# Fitting a minibinder to the loops and charges of a DUF835 protein

How do you cover greasy side chains without stranding the charges beside them? That is the problem posed by this DUF835 domain-containing protein from Flavobacterium, whose site mixes aromatic loop residues with acids and bases. Our 85-residue minibinder meets it mainly through its first helix.

Target sequence: MNLFEECIEVLGESARVLDKTETDIVFKKFENSVPITWYGRIDWENLNDFEEIQNSKEILNHIRAEDKCLVLWNDMSLPVIETTVASFLENIDDVLEVSFDTWLVVNSKNVIIEFFHDRLIKLVKTNYGLLG

Starting binder: SPSGLSEGDILYAVQFVLRLARRSGGTSEIQETITTDQARELMDAIEDELRRVEEGTSAWADNPVIIASMKQVYALLQQVLAERQ

Co-folded model of the target and the binder:
Amino acid sequence: MNLFEECIEVLGESARVLDKTETDIVFKKFENSVPITWYGRIDWENLNDFEEIQNSKEILNHIRAEDKCLVLWNDMSLPVIETTVASFLENIDDVLEVSFDTWLVVNSKNVIIEFFHDRLIKLVKTNYGLLG
Amino acid sequence: SPSGLSEGDILYAVQFVLRLARRSGGTSEIQETITTDQARELMDAIEDELRRVEEGTSAWADNPVIIASMKQVYALLQQVLAERQ
């Protein structure tokens, strides 16, 4: 059982796995919601008001535990999943082990969070770059 | 790296190019998104990284999936450049 399958097992009924079409739509919306470098990374240098997070639980200063969120793994072979912020935080190690880099998208709050492979966490809250 | 892309940046680029290819079923989104200069820069970075894999100095040396993905993207970018000529 691979790391993705282990993650889905741990999240259980709290996780919905998006199909390929839904996944492609989510990534396209993500790419249009914030400045992206030509090589597909969030262009943090062109964002003036992002926050660096020291502890993952600090994201609760910006989003709520009951909010729905999308988990975007930076691995083209993997689907997007939908879960709650609570389930994500409770199982964060299993989620983040699936890929080197991971984004959490919380559409209800217009928040995008990047979990970088060297344990850096960056959060942007913007009304101009999100679709809803 | 002589390209200026870090090993982490290469990983982002590889996944991004593969996602563009899957969404369009070919090269059309790559053609719309990646310039000739950027394609050449990424190809140079991939060549350097694959050389580092052979030398045992790459962060990705023990990851055959990432190595295969770099090779796949290199081939896609070659195709993109050939189509532009």
């Amino acid at each position: 059982m691979n790391l993705f399958e282990e993650c889905i097992e741990v999240l259980g009924e709290s996780a919905r796995v998006l199909d390929k079409t839904e996944t492609d739509i989510v990534f396209k919306k993500f790419e249009n919601s914030v400045p992206i470098t030509w090589y597909g990374r969030i262009d943090w240098e062109n964002l003036n008001d992002f926050e660096e997070i020291q502890n993952s639980k600090e994201i609760l200063n910006h989003i709520r535990a009951e909010d729905k969120c999308l988990v975007l793994w930076n691995d083209m072979s993997l689907p997007v999943i939908e879960t709650t912020v609570a389930s994500f935080l409770e199982n964060i190690d299993d989620v983040l082990e699936v890929s080197f880099d991971t984004w959490l998208v919380v559409n209800s709050k217009n928040v995008i969070i990047e979990f970088f492979h060297d344990r850096l966490i960056k959060l942007v809250k913007t009304n101009y770059g999100l679709l809803g | 790296s002589p390209s200026g892309l870090s090993e982490g940046d290469i990983l982002y680029a590889v996944q991004f190019v593969l996602r563009l290819a899957r969404r369009s079923g070919g090269t059309s989104e790559i053609q719309e998104t990646i310039t000739t200069d950027q394609a050449r820069e990424l190809m140079d970075a991939i060549e350097d990284e694959l050389r580092r894999v052979e030398e045992g100095t790459s962060a990705w040396a023990d990851n055959p999936v990432i190595i295969a993905s770099m090779k796949q993207v290199y081939a896609l970018l070659q195709q993109v450049l050939a189509e532009r000529q």

All structures and binding changes here are computed predictions, not measurements. Each candidate adds mutations to the template, the best binder so far, and is compared with it.

## 1. Is Y12F+F16Y+N63H positive, negative or null for affinity?

Positive, the prediction says, and these mutations enter the template. Binder F12 gives up tyrosine's hydrogen bond to target D101 but stays nestled among R41, N74, D101, W103 and F116. Binder Y16 keeps its predecessor's neighbors, H63 newly reaches target F100, and R19 gains a salt bridge to target E31 and a hydrogen bond to N74. No single mutation can claim the credit.

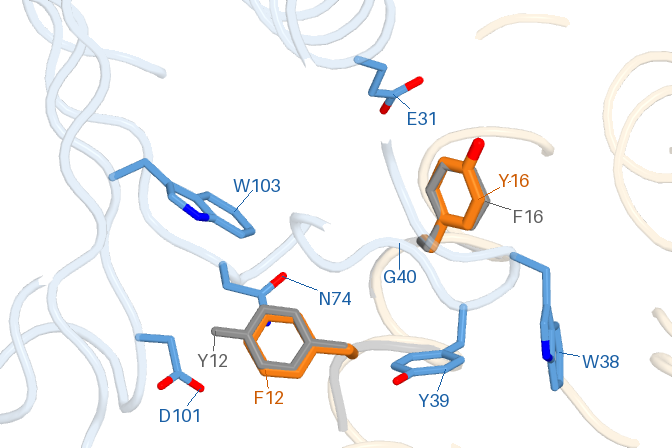
Y12F and F16Y near target E31, W38, Y39, D101 and W103, with old side chains gray, new ones orange and target residues blue. Dashes in these pictures mark polar contacts in a single prediction; a bond that most other predictions lack is treated as absent in the text.

## 2. After Q15Y+Q38F, how well does this binder bind?

Far less well, by prediction, with no reliable placement on the target. In the template, binder Q15 hydrogen-bonds to the backbone of target M76, and Q38 rests against target W38. A bulky ring may not fit where Q15 sits, though either mutation could be responsible.

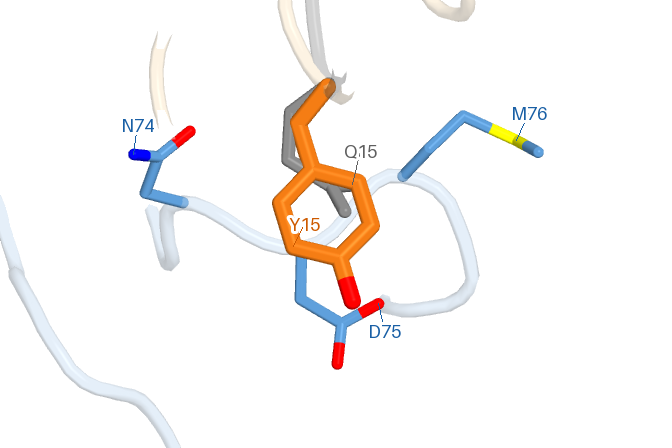
Q15Y with target N74, D75 and M76.

## 3. Is G4S+F12R+H63N worth pursuing for binding?

No, it is expected to bind worse. Binder R12 forms a salt bridge with target D101, but leaves W103 and brings its positive charge near target R41, plausibly a poor trade. Binder N63 and W60 both lose target F100, while position 4 remains out of contact.

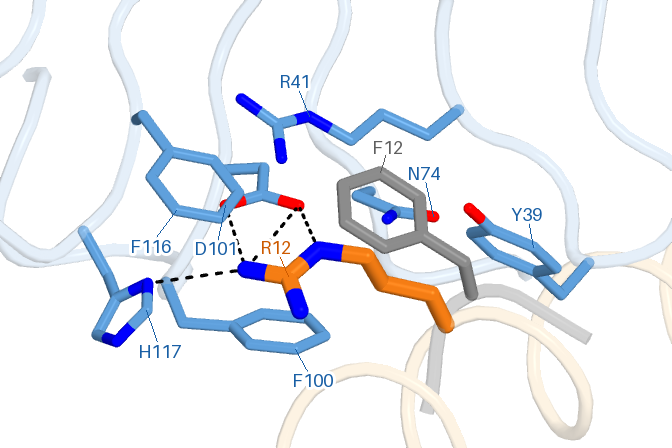
F12R with target R41, D101, F116 and H117.

## 4. Does L11N+Q15L+E29N still hold the target as well?

No, its predicted hold is much weaker. Binder N11 only grazes target F100, which leucine covered. Binder L15 cannot make glutamine's hydrogen bond to target M76, and N29 drops the salt bridge to target K28. Greasy and polar groups both seem misplaced.

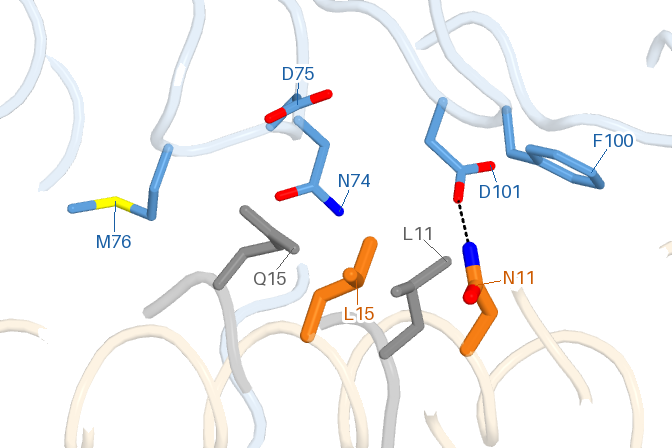
Q15L and L11N with target N74, M76 and F100.

## 5. Which way does Y16R+L42Y move affinity?

Down, most likely. Both new binder side chains hydrogen-bond to the backbone of target W38, but R16 gives up the ring's contacts with target E31 and G40, and binder R19 loses its polar links. The added bonds apparently cannot replace a broad aromatic face.

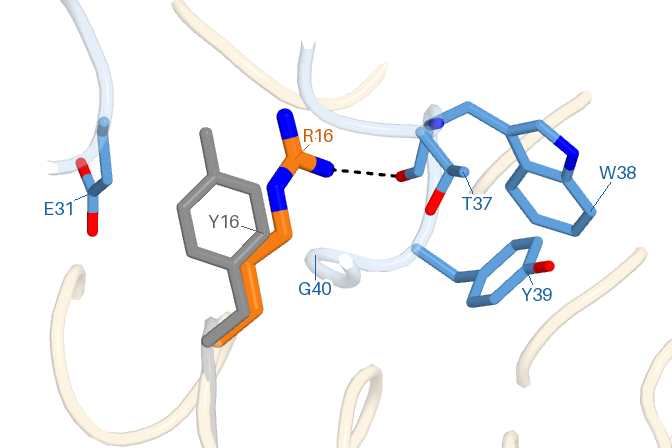
Y16R with target E31, W38, Y39 and G40.

## 6. How well does the binder bind after A13R+L18F?

Probably far worse, and no convincing complex emerges. In the template, binder A13 sits close enough to target Y39 for a backbone-to-backbone hydrogen bond, while L18 leans on target M76. Larger side chains may crowd these close approaches.

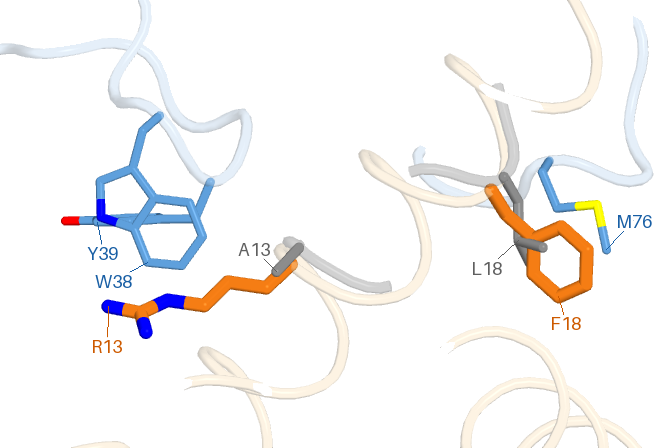
A13R and L18F with target W38, Y39 and M76.

## 7. Is I34T+H63N worth taking further?

No, predicted binding falls. Binder T34 loses isoleucine's faint touch on target W38, and N63 only skims target F100. Both mutations pull side chains back from exposed rings, which may explain the decline.

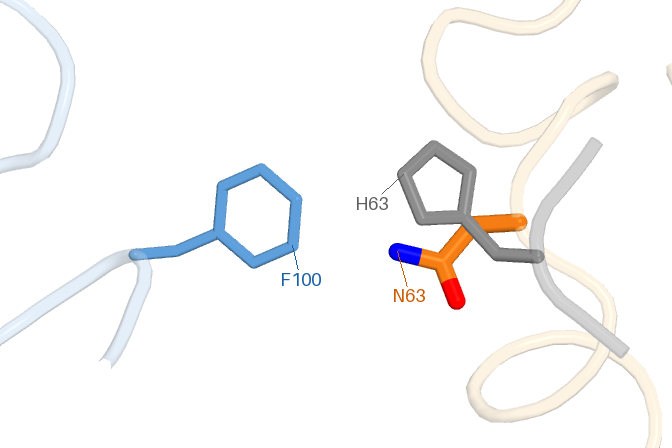
H63N with target F100.

## 8. Does R22D+R23Y keep the template's grip?

Yes, about equally well in the model, so the template stays. Binder residue 22 switches its salt bridge from target D24 to K20, though it now sits near the like charge of D24. Binder Y23 hydrogen-bonds to target E31 in place of arginine's salt bridge. This edge of mixed charges seems to accept alternative pairings.

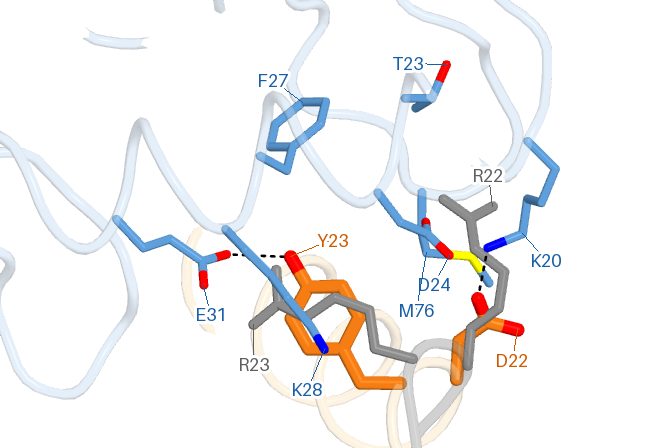
R23Y and R22D with target K20, D24, K28 and E31.

## 9. Is F12R+Y16R+A59S good, bad or neutral for affinity?

Bad, most likely. Binder R12 pairs with target D101 but abandons W103 and F116. Binder R16 finds the backbone of target W38 but loses E31 and Y39, and S59 makes no lasting contact. Again, polar bonds appear to be poor substitutes for the rings.

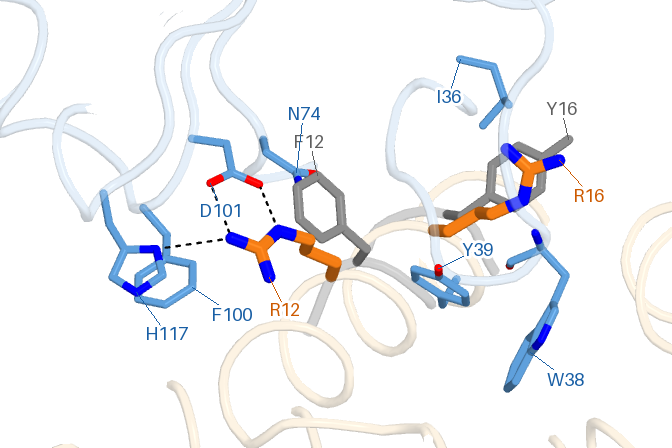
F12R and Y16R with target W38, Y39, F100 and D101.

## 10. After L5I+A13I+R23M, how strong is binding?

Much weaker in the prediction, which finds no trustworthy arrangement. Binder L5 and A13 normally lie against target Y39, where side chains that branch near the backbone might fit badly. Methionine also cannot keep binder R23's salt bridge to target E31.

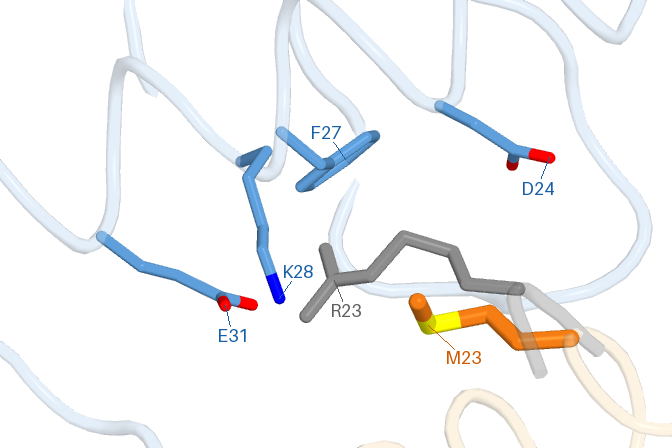
R23M with target D24, F27, K28 and E31.

## 11. Does A13H+R22Q+I34V merit pursuit?

No, it is predicted to bind far worse. Binder H13 keeps the backbone bond to target Y39, so that bond alone is not enough. Binder Q22 loses the salt bridge to target D24 and the hydrogen bond to M76, while V34 and L42 lose target W38. The cost may be spread across these losses.

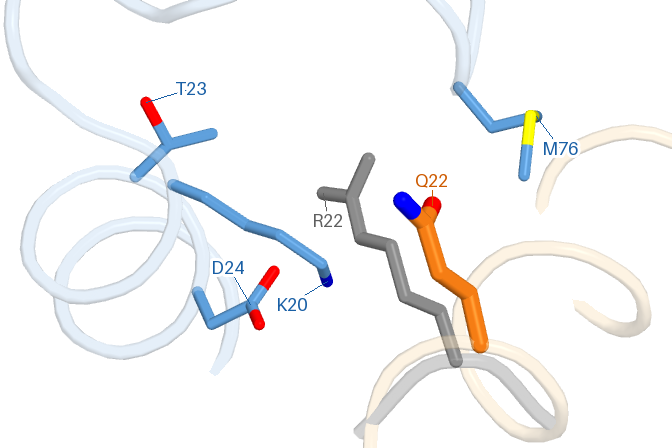
R22Q with target K20, D24 and M76.

## 12. Does L18F+E29K+L42F hold on as well as before?

No, the modelled hold is far weaker. Binder F18 and F42 still meet target M76 and W38 respectively, as the leucines did. Binder K29 loses the salt bridge to target K28, but the contacts otherwise do little to explain so large a drop.

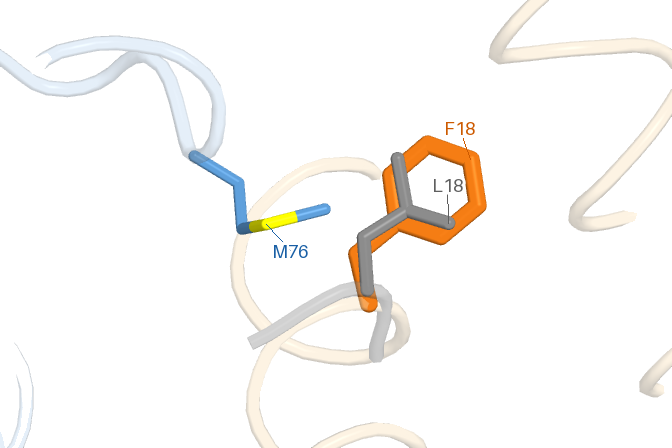
L18F with target M76.

## 13. What does F12Y+E29M do to affinity?

It most likely lowers it sharply, and the binder's placement becomes uncertain. The starting binder docked with Y12, so the hydroxyl alone is an incomplete explanation. Losing binder E29's salt bridge to target K28 may contribute.

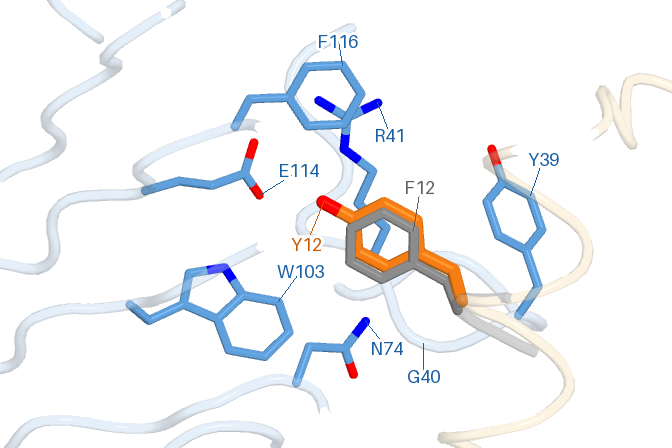
F12Y, laid onto the earlier design's pose, with target R41, N74, W103 and F116.

## 14. How well does Y16D+R23A bind?

Probably much less well, with no dependable docking. In the template, binder Y16 and R23 both contact target E31. Replacing the ring with an acid while removing the nearby positive charge plausibly makes that region repulsive.

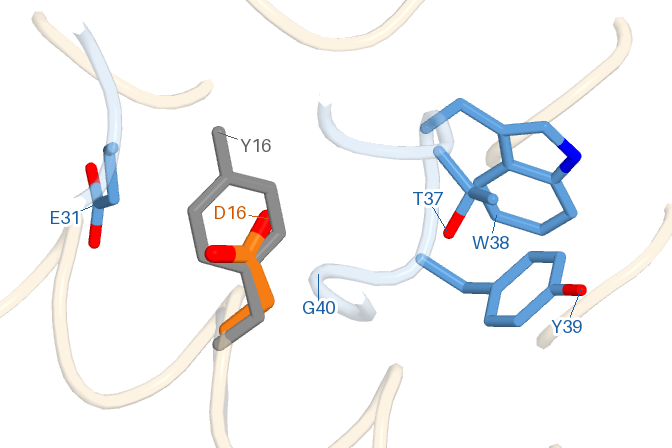
Y16D, laid onto the earlier design's pose, with target E31, W38 and Y39.

## 15. Is Q15R+I66M worth pursuing?

No, computed binding is far worse. Binder R15 hydrogen-bonds to the backbone of target N74 but loses D75 and M76, and binder M66 lets go of target F100. Glutamine's particular reach may matter more than simply having a hydrogen-bond donor.

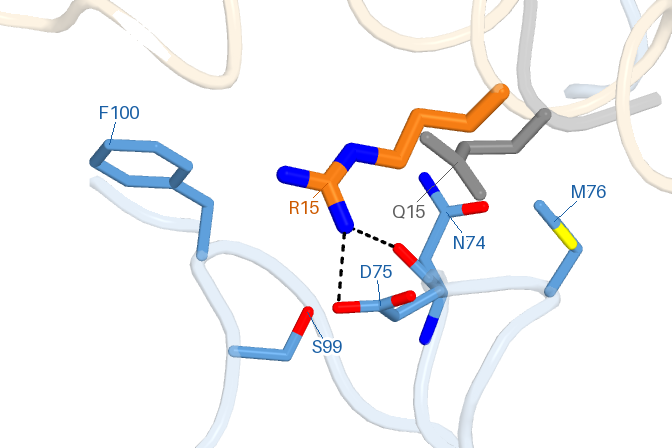
Q15R with target N74, D75 and M76.

## 16. Does G4S+D9E+F12R cling to the target as tightly?

No, far less tightly by prediction. Binder R12 again gains a salt bridge to target D101 and loses W103, and S4 stays clear. Binder E9 only brushes target Y39, which also loses binder L5 and the backbone bond to A13. That loosening may explain the steeper fall than with other F12R candidates.

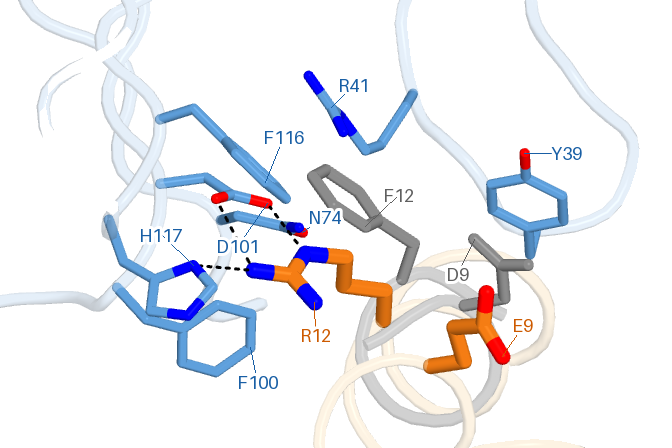
F12R and D9E with target Y39, R41, D101 and F116.

## 17. Is I34F+S69Q positive, negative or null for affinity?

Positive, most likely, and both mutations join the template. Binder F34 settles against target W38, which isoleucine only grazed, and binder E41 joins it as Y16 shifts from target W38 to I36. Binder Q69 lightly touches target D75. Fuller coverage of the tryptophan is a plausible reason, though neither mutation is tested alone.

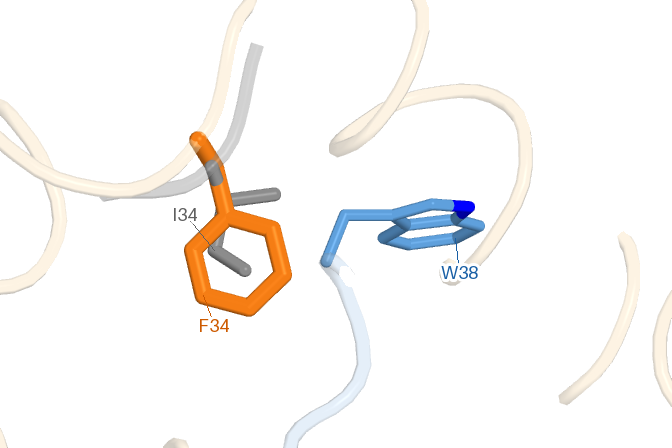
I34F with target W38.

## What this target wants

The best design is candidate 17, carrying Y12F+F16Y+I34F+N63H+S69Q. Its interface is confidently modelled, and it is predicted to bind far better than the start.

Final binder: SPSGLSEGDILFAVQYVLRLARRSGGTSEIQETFTTDQARELMDAIEDELRRVEEGTSAWADHPVIIAQMKQVYALLQQVLAERQ

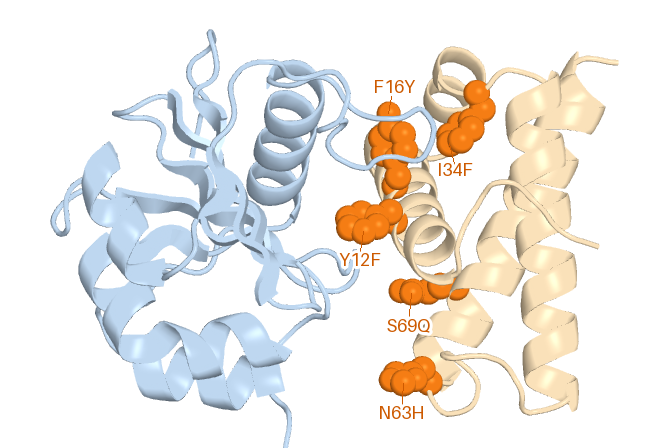
The final complex, with the target pale blue, the binder pale orange and side chains that differ from the start as orange spheres.

Because mutations always come in groups, preferences at single positions are inferences. The predictions favor a first helix with aromatic rings at 12 and 16: phenylalanine beside target W103 and F116, tyrosine over target Y39 and G40. They favor small alanine at binder 13, and glutamine at 15 to reach the backbone of target M76.

Around that core, they favor covering the target's exposed rings: W38 with binder L5, F34 and L42, and F100 with binder L11, W60, H63 and I66. Binder R19, R22 and R23 pair with target D24 and E31, although D22 with Y23 is predicted to serve about as well.

The predictions argue against charges at binder 12 or 16, extra bulk at 13 or 18, replacing Q15, and retreating from target F100. Every candidate that replaces binder E29 also fares far worse, so it is prudent to keep it, even though it makes no steady contact in the final complex.